# Reading a Helical Minibinder Interface, Mutation by Mutation

The surface in play is a patch on a site-specific integrase from *Aquimarina muelleri*. A greasy strip on one target helix is flanked by acidic and polar side chains, with the start of the chain on one side and its tail on the other. The binder is a 68-residue minibinder whose two helices, joined by a loop, lie across this patch.

Target sequence: MNTYKTYLESRGFSNTTIQSNQNNLLQYINWSEDSQIEAEQSSYNEVLGYVHYLKKKGLQQGSIQASVNSLRHYFNWLIHRGVRKENPVINMNIKGIKRRILHNVLNKQELEKLYNDYKELP

Starting binder sequence: MRHLSPRQRRALATLAKIRRTRRALYLLHSLLPPGDPNTQVRAAIRRTERRLRRWAPYERRARRILAQ

In the starting model, binder residues L27, L28 and L31 on helix 1 and V41 and A44 on helix 2 covered the target's L25, L26 and I29. Around them, binder R23 paired with target E38, binder R51 with target E33, and binder D36 with target K5. Binder N38, just before helix 2, hydrogen-bonded to target Q22 and N23.

Every structure and every effect on binding here was computed by a structure prediction model that judged the interface; nothing was measured. In each round, mutations were made to the best design so far, called the baseline.

## Round 1: P33D

Consider P33D, in the loop after helix 1, which was predicted to worsen binding. P33 had rested against target K5. D33 kept that contact and added hydrogen bonds to T3 and T6, but it also sat close to E9, another acid. That repulsion may have offset the new bonds. The backbone hydrogen bond between L31 and K5 was lost too. The baseline kept P33.

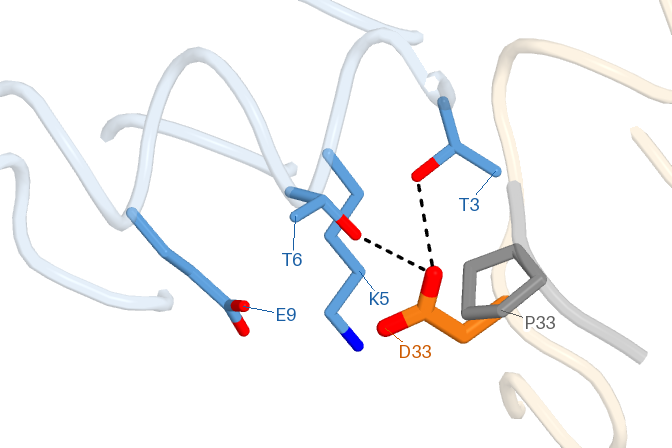
Close-up of P33D, with the old side chain in gray, the new one in orange, and the target's T3, K5, T6 and E9 in blue. Throughout, dashed lines are the polar contacts of just the one model drawn; the text goes by what most predictions agree on, which may be fewer bonds.

## Round 2: A24K

The A24K variant of the binder was predicted to engage the target more strongly than the baseline did. Position 24 is on helix 1, where the small alanine only touched target E33. K24 kept that contact, formed a salt bridge with E33 and hydrogen-bonded to N30. A positive charge beside an acid is the likely reason for the gain. K24 joined the baseline.

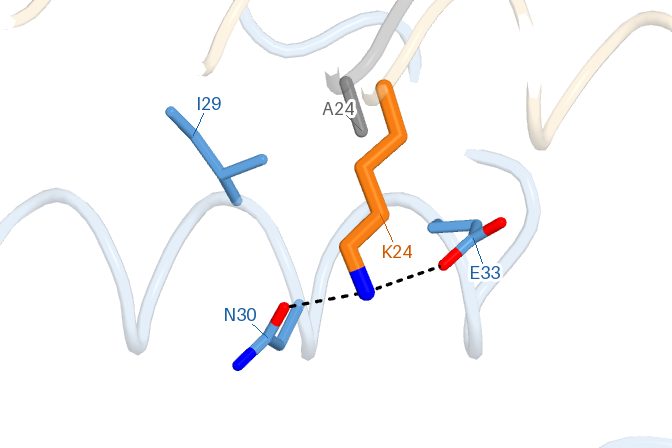
Close-up of A24K, with the target's I29, N30 and E33.

## Round 3: Y26H and L27F

From what the model says, Y26H and L27F together likely diminished binding, and by a large margin. Both sit on helix 1. Y26 had made only slight contact with target E40 and R81, while L27 lay against I29 and E40. The model could not place the double variant reliably, so its contacts can't be read and neither mutation can be singled out. Y26 and L27 stayed.

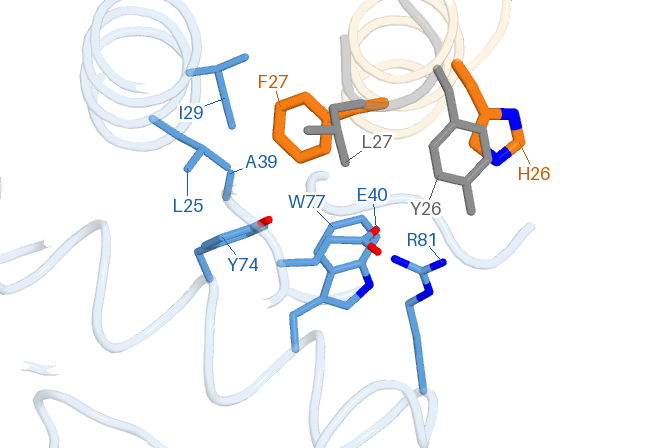
Close-up of Y26H and L27F, with the target's L25, I29, A39, E40, Y74, W77 and R81.

## Round 4: D36R and R51Q

Against the baseline, D36R and R51Q together likely lost on binding, again heavily. D36, in the loop, had formed a salt bridge with target K5; R51, on helix 2, only grazed E33. No trustworthy pose emerged. Arginine at 36 would put like charges near each other at K5, a plausible problem, but the pairing leaves the blame unassigned. Neither mutation was kept.

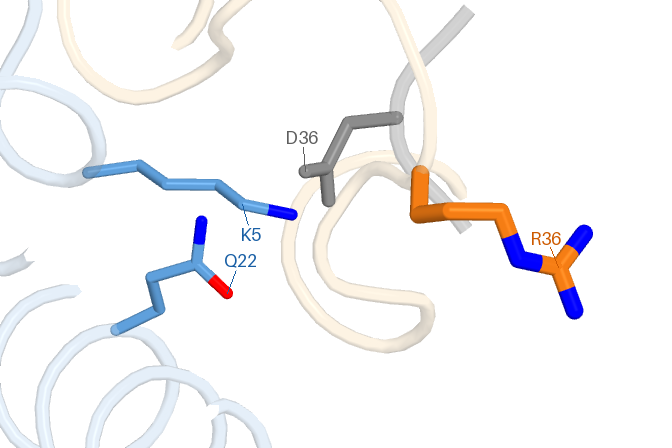
Close-up of D36R, with the variant laid onto the earlier design's pose, and the target's K5 and Q22.

## Round 5: R54W

Consider R54W, on helix 2, which was predicted to leave binding about where it was. Neither the arginine nor the tryptophan held a steady contact with the target. A bulky aromatic ring probably adds little where it has no lasting partner. The baseline kept R54.

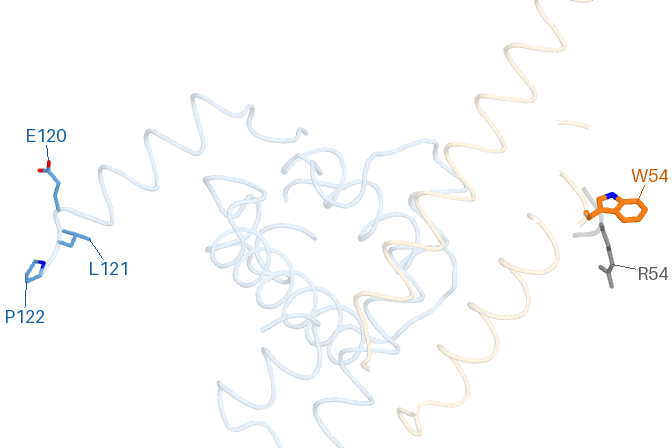
Close-up of R54W, with the target's E120, L121 and P122.

## Round 6: N38Q and A44D

The variant of the binder carrying N38Q and A44D was predicted to engage the target far less strongly than the baseline did. Q38 kept the hydrogen bond to target N23 but lost its hold on Q22. On helix 2, D44 still touched L26 and gained a hydrogen bond to N30. Meanwhile L27 and L28 came away from I29, and L31 from L26. This loss of greasy contact may explain the drop, though the round can't say which mutation caused it. Both were dropped.

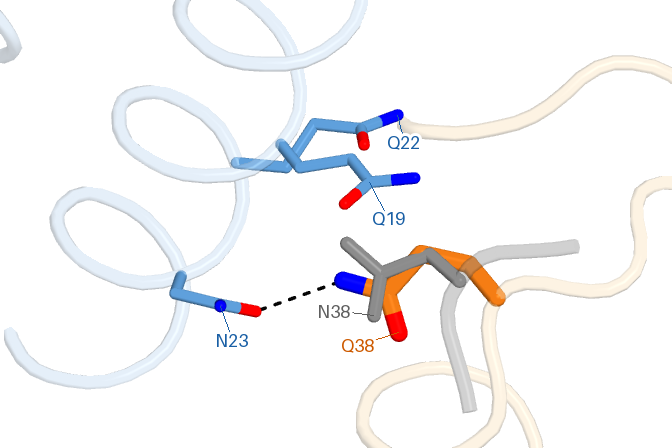
Close-up of N38Q, with the target's Q19, Q22 and N23.

## Round 7: N38D and W55Y

From what the model says, N38D and W55Y together likely diminished binding. The binder shifted on the target. D38 gave up Q22 and N23 for a hydrogen bond to Q19, and L31 lost its contacts with L25 and L26. Residue 55, on helix 2, had no steady target contact before or after. The lost contacts fit the result, but the two mutations were not separated here. The baseline stood.

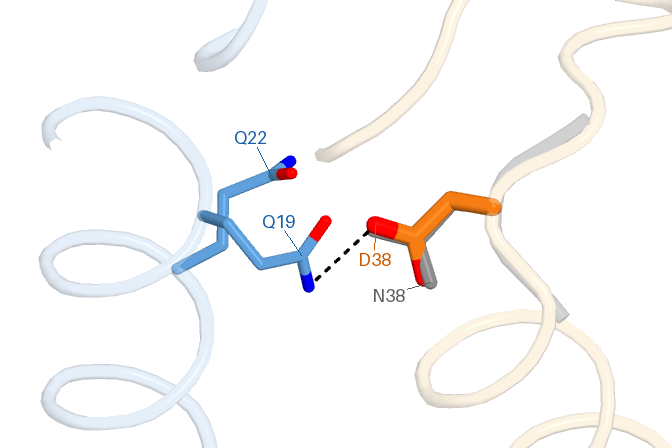
Close-up of N38D, with the old binder laid onto the new pose, and the target's Q19 and Q22.

## Round 8: V41D

Against the baseline, V41D likely lost on binding, and by a wide margin. V41, on helix 2, had lain against target L26. The model gave no dependable pose for the aspartate, so its contacts are unknown. Setting a charged side chain against a greasy one is a likely cause. V41 stayed.

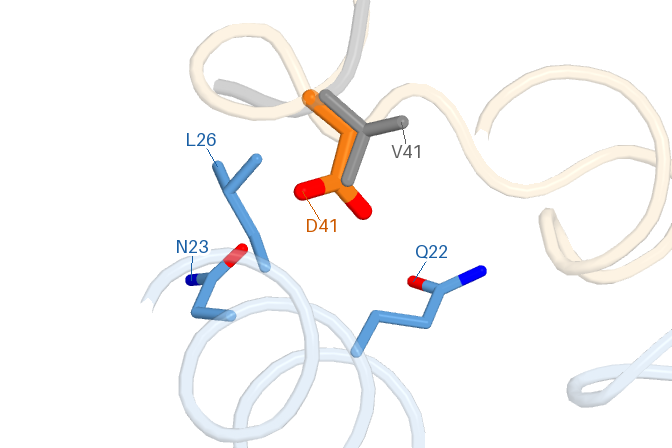
Close-up of V41D, with the variant laid onto the earlier design's pose, and the target's Q22, N23 and L26.

## Round 9: N38Q

Consider N38Q on its own, which was predicted to worsen binding severely. As in the earlier pairing, Q38 held N23 but not Q22. Nearby, Q40 lost N23 and L31 lost L26. Glutamine has the same amide group as asparagine on a longer side chain, so the extra length may be what fits poorly here. N38 stayed.

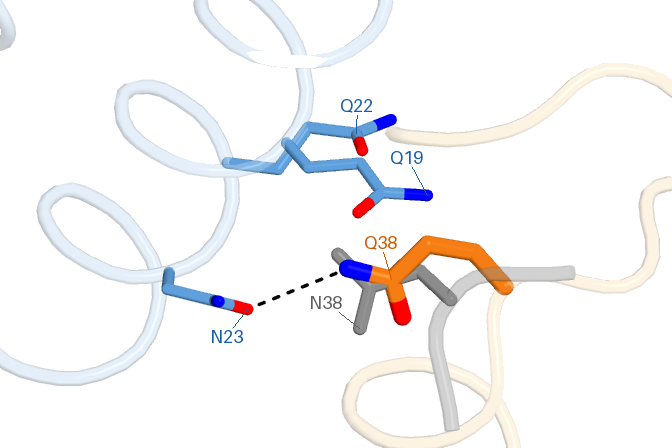
Close-up of N38Q, with the target's Q19, Q22 and N23.

## Round 10: K24Q

The K24Q variant of the binder was predicted to engage the target far less strongly than the baseline did. Q24 still touched E33 and hydrogen-bonded to the backbone of I29, but the salt bridge to E33 and the hydrogen bond to N30 were gone. Glutamine has no charge to offer an acid, which probably matters here. K24 was retained.

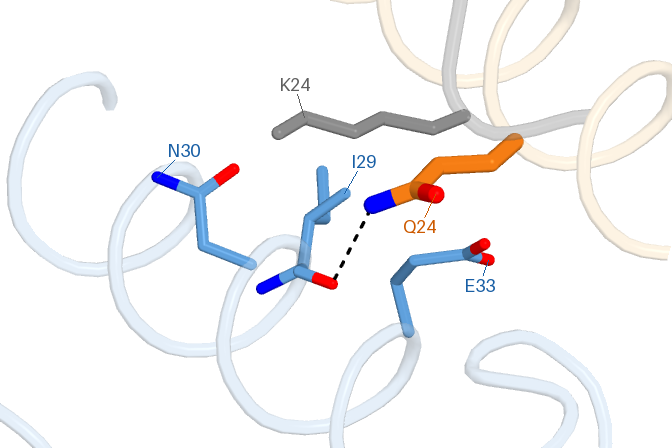
Close-up of K24Q, with the target's I29, N30 and E33.

## Round 11: N38D

From what the model says, N38D alone likely diminished binding. D38 was left with only faint contact to target Q19 and Q22, and both original hydrogen bonds disappeared. L31 also lost L25 and L26. Aspartate is close to asparagine in size, so the swap of an amide for a negative charge is the likelier culprit. The baseline kept N38.

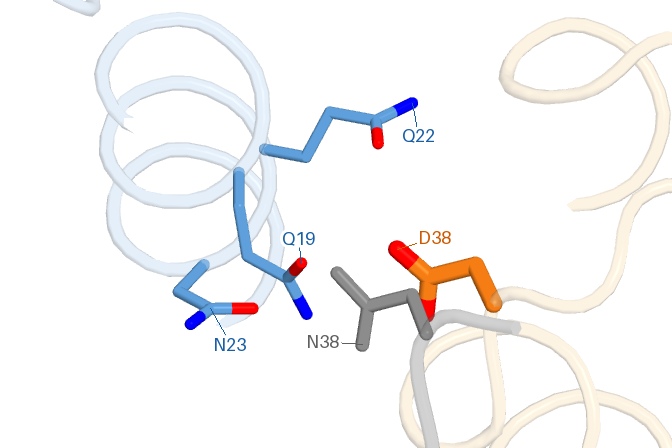
Close-up of N38D, with the target's Q19, Q22 and N23.

## Round 12: R20K

Against the baseline, R20K likely tied on binding. R20, on helix 1, had lain against target Q36; K20 hydrogen-bonded to the same residue. Both side chains are long and positively charged, which may be why they were interchangeable. T21's hydrogen bond to E33 was lost without a clear penalty. R20 stayed.

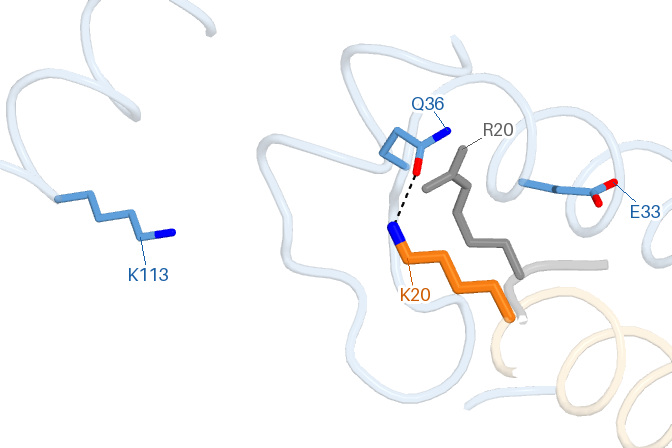
Close-up of R20K, with the target's E33, Q36 and K113.

## Round 13: S30E

Consider S30E, near the end of helix 1, which was predicted to worsen binding. S30 had met the target only through a backbone hydrogen bond with Y4. E30 kept that bond, reached W77 and formed a salt bridge with R81, yet it also sat near the acidic E40. That repulsion may have cost more than the new contacts gave. S30 stayed.

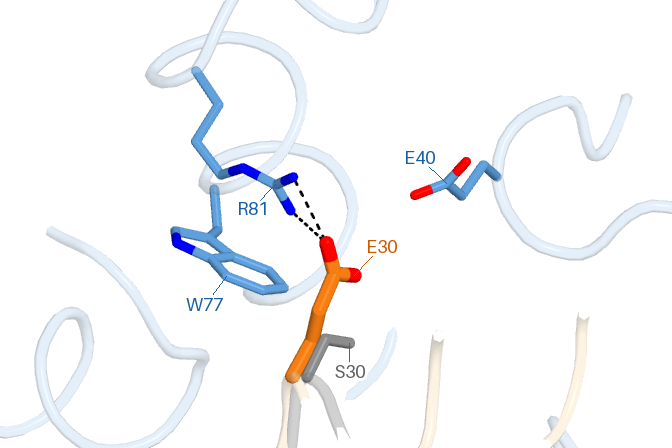
Close-up of S30E, with the target's E40, W77 and R81.

## Round 14: K24A and L32I

The variant of the binder carrying K24A and L32I was predicted to engage the target far less strongly than the baseline did. A24 barely met I29 and E33, losing the salt bridge and the hydrogen bond to N30. Residue 32, in the loop, had the same faint contacts with T3 and Q22 either way. Losing the lysine's charge is the likelier cause, in line with the A24K round. Both mutations were dropped.

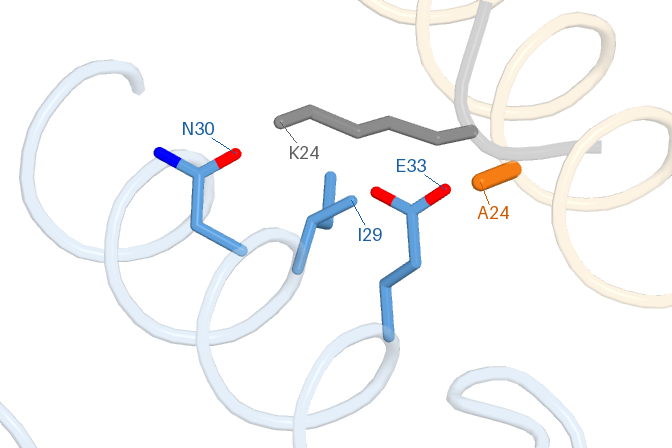
Close-up of K24A, with the target's I29, N30 and E33.

## Round 15: S30W and P33D

From what the model says, S30W and P33D together likely enhanced binding. W30 kept the backbone bond with Y4 and spread over target M1, W77 and R81. D33 again bonded to T3 and T6 and again sat near E9. The broad aromatic contact of W30 is a plausible source of the gain, but S30W was never tried alone, so the credit stays shared. Both joined the baseline.

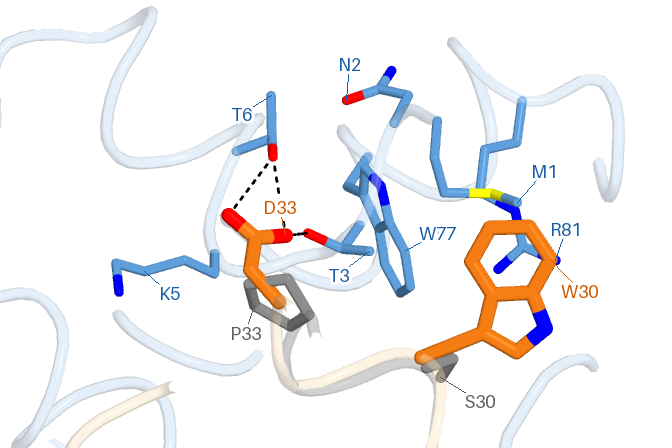
Close-up of S30W and P33D, with the target's M1, N2, T3, K5, T6, W77 and R81.

## Round 16: R10L and T14R

Against the baseline, R10L and T14R together likely tied on binding. Both positions are early in helix 1, and neither had a steady target contact before. L10 gained none, while R14 came to rest against L121. One added contact near the target's tail apparently changed little. The baseline stayed as it was.

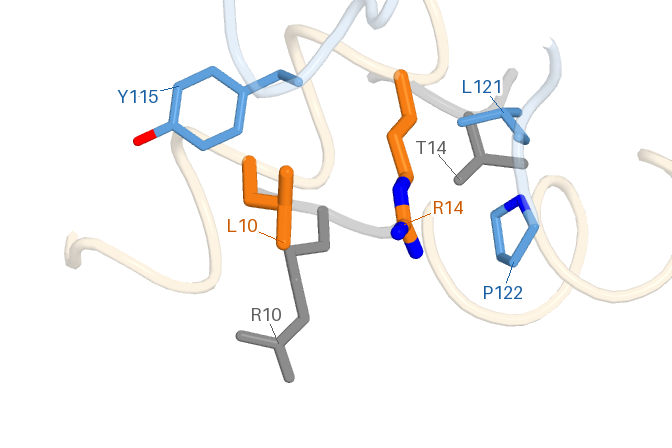
Close-up of R10L and T14R, with the target's Y115, L121 and P122.

## The best design

The best design carried A24K, S30W and P33D, and it was predicted to bind far better than the starting one.

Final binder sequence: MRHLSPRQRRALATLAKIRRTRRKLYLLHWLLDPGDPNTQVRAAIRRTERRLRRWAPYERRARRILAQ

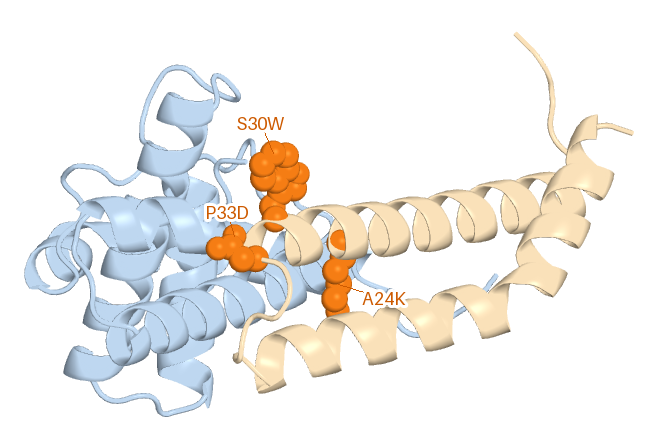
The whole final complex, with the target in pale blue, the binder in pale orange, and the side chains that differ from the start as orange spheres.

## What this target wants from a binder

The predictions favor a greasy core on the binder: L27, L28, L31, V41 and A44 against target L25, L26 and I29. An acid at 41 was heavily disfavored. Changes at 27 and 44 were tried only alongside others, so those positions are less certain.

Around that core, the target's E33, E38 and E40 call for positive charge. Lysine at 24 was favored over alanine and glutamine, and either lysine or arginine served at 20. At 38 the predictions favor asparagine, with both the longer glutamine and the charged aspartate losing out.

At 30, tryptophan over W77 and R81 looks promising, while glutamate near E40 does not. Aspartate at 33 was disfavored alone in the starting design but present in the later gain with W30, so its own value is unsettled. At 36, an acid suits K5, though its replacement was tested only in a pair. Finally, mutations at positions without a steady partner, such as 54, are expected to change little.